# Refining a minibinder against a DUF4404 protein

The target is a DUF4404 domain-containing protein from Oceanospirillaceae, possibly just one domain of it. The site is a largely helical surface with an adjoining loop.

Target sequence: MTDLLAELEQTLAQLEIIRDSVAVPDAQLIRQISDLYDQQQRLLESEISAQTSQYQQAAQAMKEAAAKARSEAEAISDVAGLINTVASALEAVEGLLG

Starting binder, 88 residues: NNLKKLVLIRVKKAFTGFKEIALESSDEAISKASIKISSLKEASKPLPEELKEEVIEEAIEELKKRLKGVKNEEFYEKVRKELEEVLR

A model of the two together, with the target as the first chain:
Amino acid sequence: MTDLLAELEQTLAQLEIIRDSVAVPDAQLIRQISDLYDQQQRLLESEISAQTSQYQQAAQAMKEAAAKARSEAEAISDVAGLINTVASALEAVEGLLG
Amino acid sequence: NNLKKLVLIRVKKAFTGFKEIALESSDEAISKASIKISSLKEASKPLPEELKEEVIEEAIEELKKRLKGVKNEEFYEKVRKELEEVLR
């Protein structure tokens, strides 16, 4: 069972590294980091069942964002792809919080 | 413990931009860090004393990871002391 909060935390950790590795971070990336912290807080304050397909879809999307962020943190090469992947995860979690 | 995690989220969010502050080390830059830390007082209000120490230690460890390669021990000590004051 994929843990959404764990994947979200991993995504945040890697995005923070990416943000701090460049002189002028992309404005969308900065906004996404803020949105992820907001979702993390809302998830901790919520009672959401991990047994629903919606939860598992959001957790999978966030797992993919964490993997992409991890890859980009080692060598930045595709910031647009990273932003798109994180956007998909943010959308899935927002739908879950609803 | 969800309460500890919620407080840590706010502390980590407040650390945004602290790498540049630590590198600049001007009075103005350090004042900005102090303002961000002071804003955490309301969020941390119900935290038991034992969890306050855990939050502070975890927060400083996270900050040191973010500021890897930045040598400013005075800044880390200032941040720790201000967190101790706010989380009291």

All structures and changes in binding described here are computed, and none has been checked by experiment. Each trial alters the binder and is compared with the baseline, the best design so far. The starting design has no reliably modelled position on the target.

## The binder's first two helices

The first trial puts tyrosine in place of Lys5, which is predicted to weaken binding. This first-helix position trades a positive charge for an aromatic ring, but neither version docks convincingly, so contacts offer no explanation.

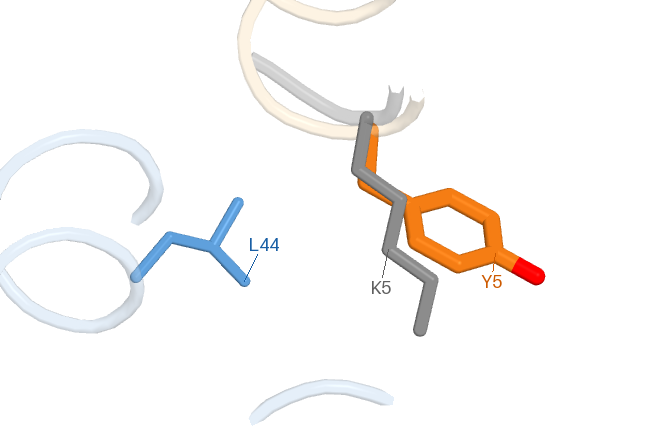
Tyrosine in place of Lys5 near target Leu44, with the old side chain gray, the new one orange and target residues blue. In every panel, a dashed line is a polar contact in that particular model; the text goes by what most predictions agree on, which may be fewer bonds.

Phenylalanine in place of Ile9, with leucine in place of Lys12, is expected to reduce affinity. The helix becomes more hydrophobic, yet its placement remains uncertain.

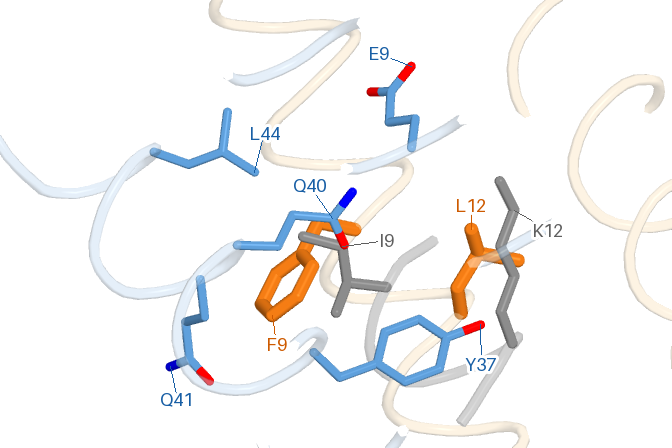
Phe9 and Leu12 with target Glu9, Tyr37, Gln40, Gln41 and Leu44.

With leucine in place of Asn2 and proline in place of Ser39, the modelled interaction gets much stronger. The binder now docks in a defined way, with Leu2 against the target's Leu44, while Pro39 in the second helix makes no lasting contact. Pairing two leucines plausibly buries hydrophobic surface, though either substitution could be responsible. Both enter the baseline.

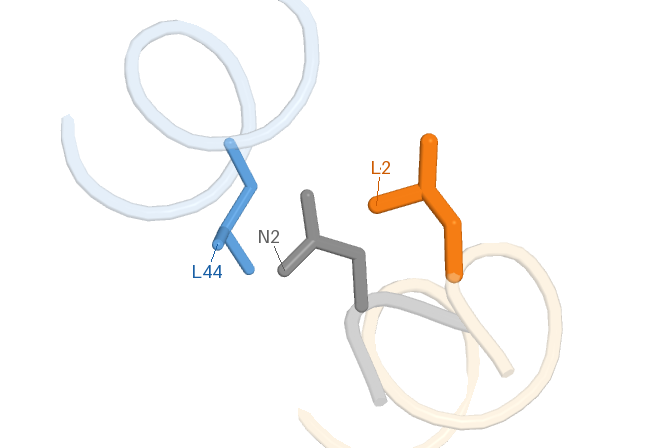
Leucine in place of Asn2 beside target Leu44.

Asparagine in place of Lys12, phenylalanine in place of Lys13 and tyrosine in place of Lys19 are together predicted to weaken binding sharply. In the baseline, Lys12 rests on the target's Tyr37, Lys13 touches its Ser34 and Tyr37 and forms a salt bridge with its Asp38, and Lys19 meets its Asp20. The variant no longer docks reliably, perhaps because these acidic patches need positive partners.

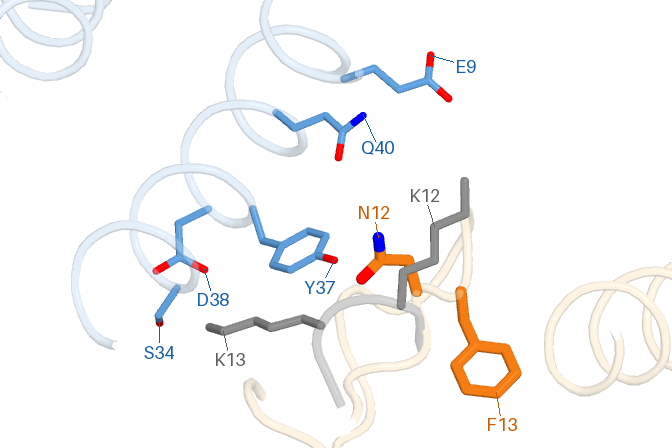
Asn12 and Phe13 overlaid on the baseline pose, near target Ser34, Tyr37 and Asp38.

## A binder loop and the fourth helix

For lysine in place of Pro46, the predicted effect is strongly negative. Neither loop residue holds on to the target, but contacts change elsewhere. The binder's Ile9 leaves target Leu44, its Thr16 loses a hydrogen bond to target Glu16, and its Arg66 approaches the like-charged target Arg19. Proline's rigid ring may help keep the binder in shape.

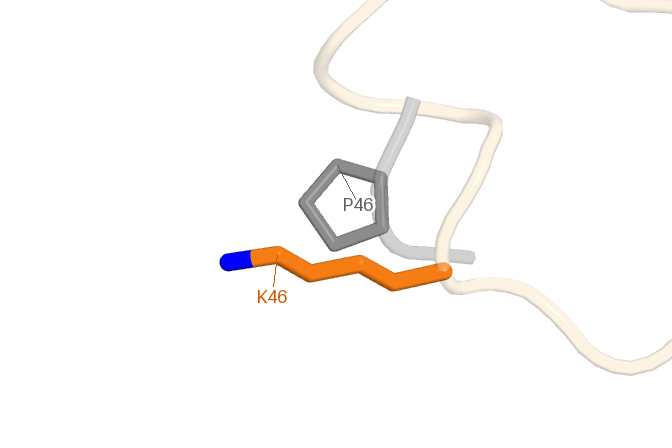
Lysine in place of Pro46, with no target residue close enough to draw.

Lysine in place of Arg80 is expected to enhance affinity greatly. Both side chains are positive, and neither makes a persistent target contact from the fourth helix, so the interface does not explain the result. Lys80 joins the baseline.

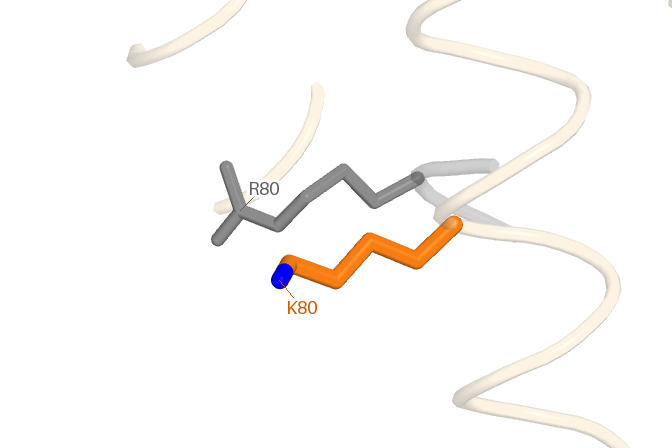
Lysine in place of Arg80, with no target residue near enough to show.

## Around the target's Glu16 and Arg19

A design with alanine in place of Phe18 and isoleucine in place of Arg66 is expected to be a weaker binder. Arg66, in the third helix, forms a salt bridge with target Glu16 and a hydrogen bond with target Tyr37. Ile66 can make neither and lies against target Arg19 as the pose shifts. Position 18 has no sustained target contact, but losing its ring could loosen the binder's own fold.

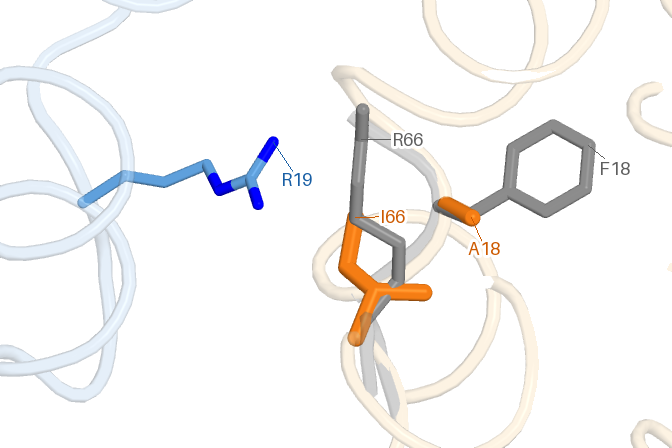
Ile66 and Ala18 with target Arg19, the old binder overlaid on the new pose.

With leucine in place of Ile9 and arginine in place of Thr16, the modelled interaction gets far weaker. Ile9 nestles among the target's Tyr37, Gln40, Gln41 and Leu44, and Thr16 hydrogen-bonds to its Glu16. The variant has no dependable pose. Leucine's different branching or arginine's length could spoil the fit.

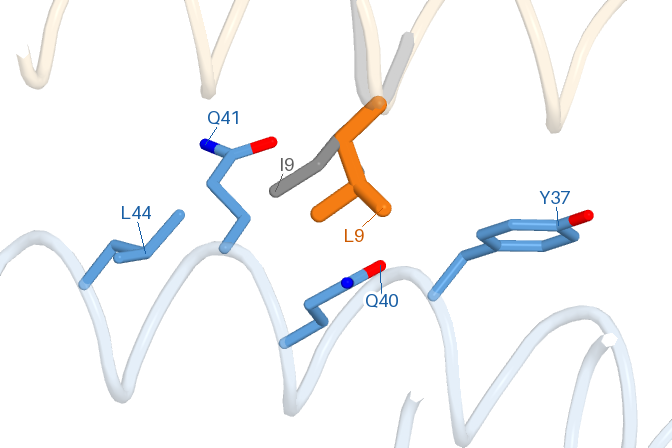
Leucine in place of Ile9, overlaid on the baseline pose among target Tyr37, Gln40, Gln41 and Leu44.

Leucine in place of Phe15, proline in place of Ser25 and isoleucine in place of Arg66 are together predicted to strengthen binding. Ile66 again gives up arginine's polar bonds to lie on target Arg19, while Leu15 and the loop residue Pro25 form no stable target contacts. As the pose shifts, the binder's Ile9 parts from target Gln41 and Leu44, but its Lys5 reaches Leu44 and forms a salt bridge with target Glu9. Ile66 has now appeared with opposite outcomes, so the accompanying substitutions evidently matter. All three enter the baseline.

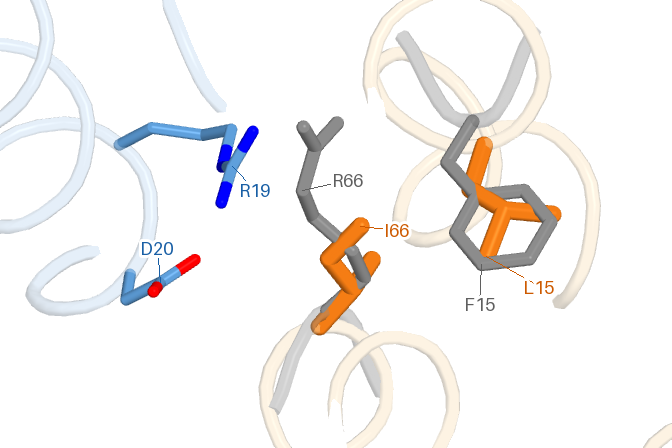
Ile66 and Leu15 with target Arg19 and Asp20, the old binder overlaid on the new pose.

## Along the first helix and across to the third

Phenylalanine in place of both Leu2 and Leu23 is expected to reduce affinity. Phe2 keeps the contact with target Leu44, and Phe23 presses on target Val24, which leucine only grazes. The contacts show no obvious loss, although the rings may fit less comfortably.

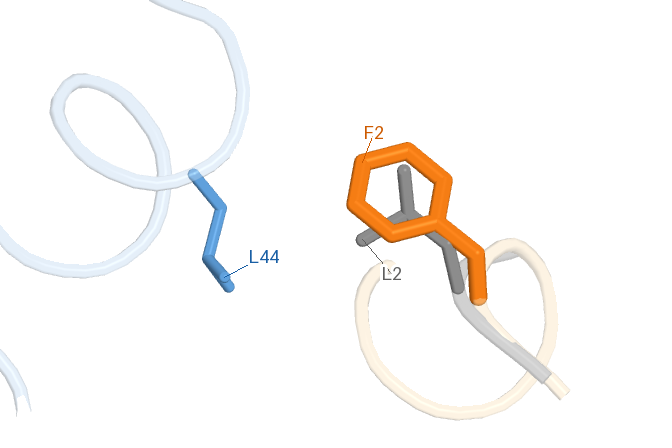
Phenylalanine in place of Leu2 beside target Leu44.

The predicted effect of arginine in place of Lys13 and serine in place of Thr16 is negative. Arg13 preserves the salt bridge with target Asp38 and adds hydrogen bonding to target Ser34. Thr16 hydrogen-bonds to target Arg19 in this baseline, whereas Ser16 merely brushes its neighbours. That loss may outweigh anything arginine adds.

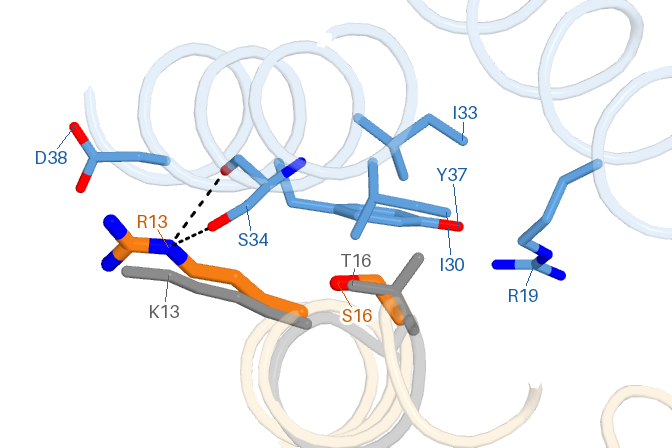
Arg13 and Ser16 with target Arg19, Ile30, Ile33, Ser34, Tyr37 and Asp38.

Serine in place of Ile9, with histidine in place of both Arg10 and Lys12, leaves predicted binding essentially unchanged. Ser9 swaps nonpolar contact for hydrogen bonds to the target's Gln40, Gln41 and Tyr37 backbone, and His12 hydrogen-bonds to Tyr37. However, His10 lacks arginine's hydrogen bond to Gln41, and the binder's Lys65 loses its salt bridge with target Glu16. Gains and losses seem to cancel, and the baseline stays.

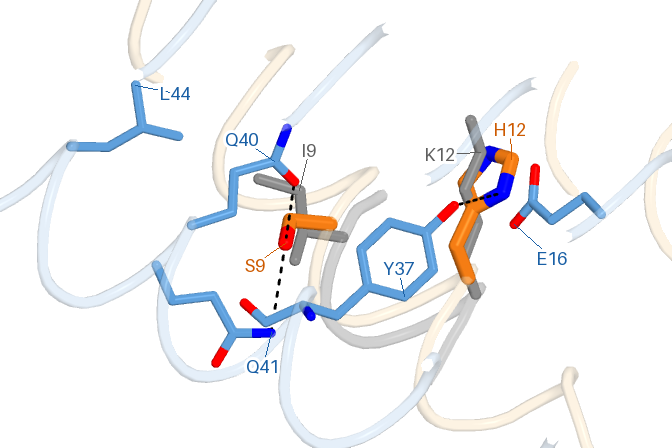
Ser9 and His12 with target Glu16, Tyr37, Gln40, Gln41 and Leu44.

With tyrosine in place of Ile66, the design is expected to be a much weaker binder. The ring still lies on target Arg19, but the binder's Thr16 loses its hydrogen bond to that residue, its Lys65 its salt bridge with target Glu16, and its Lys13 its contact with target Ser34. The binder's Lys12 pairs with Glu16 instead. The broad ring probably nudges the neighbouring side chains out of position.

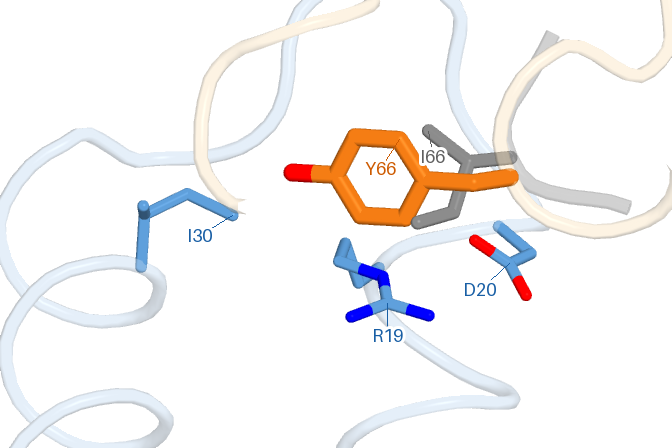
Tyrosine in place of Ile66 near target Arg19, Asp20 and Ile30.

## Facing the target's Tyr37 and Asp38

Arginine in place of Ile9 and methionine in place of Lys12 are predicted to weaken binding greatly. Both original residues lean on target Tyr37, with Ile9 also touching target Gln40, and the variant cannot be placed with confidence. Since serine is tolerated at position 9 in another combination, arginine's size or charge is a likelier problem than polarity, though Met12 may contribute.

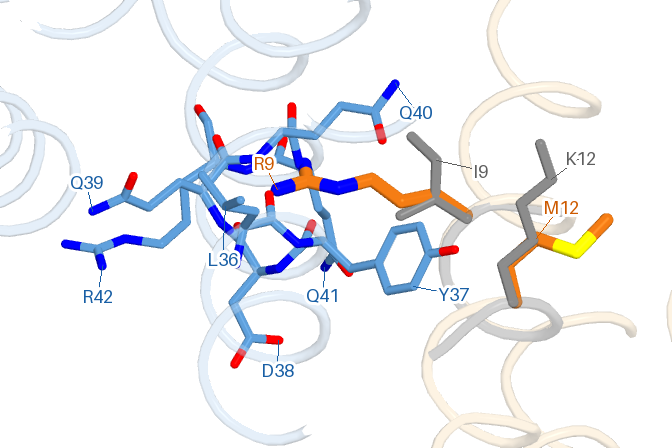
Arg9 and Met12 overlaid on the baseline pose, along target Leu36 to Arg42.

With arginine in place of Leu2, asparagine in place of Arg10 and glutamine in place of Lys13, the modelled interaction gets weaker. Each newcomer hydrogen-bonds to the target: Arg2 to the Leu44 backbone, Asn10 to Gln41 and Gln13 to Ser34. These bonds apparently fail to repay the lost packing against Leu44 and Gln41 and the lost salt bridge with Asp38.

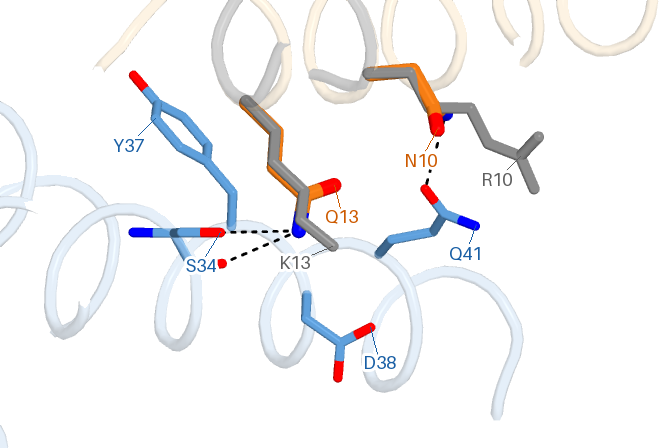
Gln13 and Asn10 with target Ser34, Tyr37, Asp38 and Gln41.

For lysine in place of Arg10, proline in place of Lys13 and glutamine in place of Ile66, the predicted effect is strongly negative. The original residues hold the target's Gln41, Asp38 and Arg19 respectively, and the variant settles into no clear pose. Proline is a natural suspect because it removes a charge and disrupts helical hydrogen bonding, but it is not tested alone.

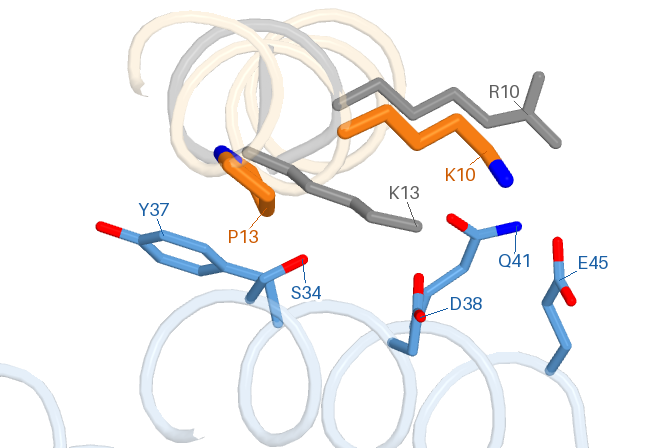
Pro13 and Lys10 overlaid on the baseline pose, near target Ser34, Tyr37, Asp38, Gln41 and Glu45.

Glycine in place of Lys13 is expected to reduce affinity. It only skims target Ser34 and Tyr37 and cannot pair with Asp38, while the binder's Lys65 loses its salt bridge with target Asp20. This single substitution suggests that lysine's reach and charge matter here, although glycine may also destabilize the helix.

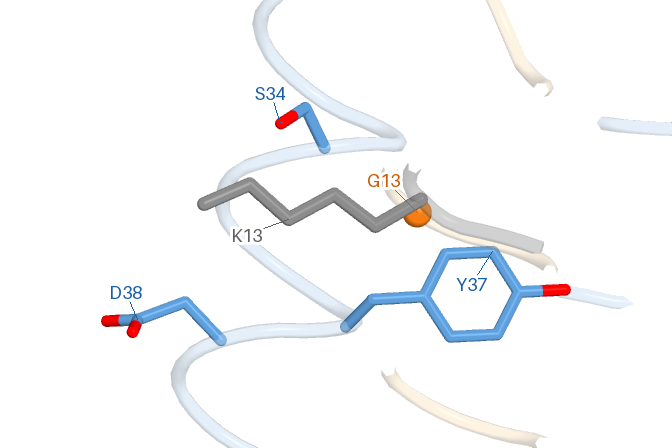
Glycine in place of Lys13 beside target Ser34, Tyr37 and Asp38.

## What this target wants

The best design carries Leu2, Leu15, Pro25, Pro39, Ile66 and Lys80. It has a confidently modelled interface and is expected to bind far more strongly than the start.

Final binder: NLLKKLVLIRVKKALTGFKEIALEPSDEAISKASIKISPLKEASKPLPEELKEEVIEEAIEELKKILKGVKNEEFYEKVKKELEEVLR

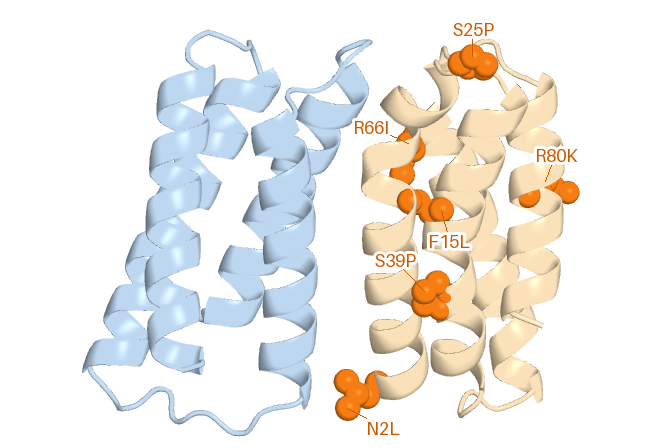
The final complex, with the target pale blue, the binder pale orange and side chains that differ from the start as orange spheres.

The predictions favor a first helix that combines aliphatic packing with long, positive side chains. The binder's Leu2 and Leu6 cover target Leu44, while its Ile9 and Lys12 rest on target Tyr37. Its Lys5 and Lys13 pair with target Glu9 and Asp38, and its Arg10 and Thr16 hydrogen-bond to target Gln41 and Arg19. The binder's Lys19 bonds to the target backbone at Asp20 and Val22.

From the binder's third helix, Glu62 pairs with target Arg19, Lys65 pairs with target Glu16 and Asp20, and the compact Ile66 lies against Arg19. Away from the target, the predictions favor keeping Pro46 and Lys80.

They disfavor tyrosine at binder position 66 and losing the charge at position 13. Combinations that put larger side chains at positions 2 or 9, or replace Thr16, also fare worse in the models, so extra bulk or another hydrogen bond is no assurance of stronger predicted binding.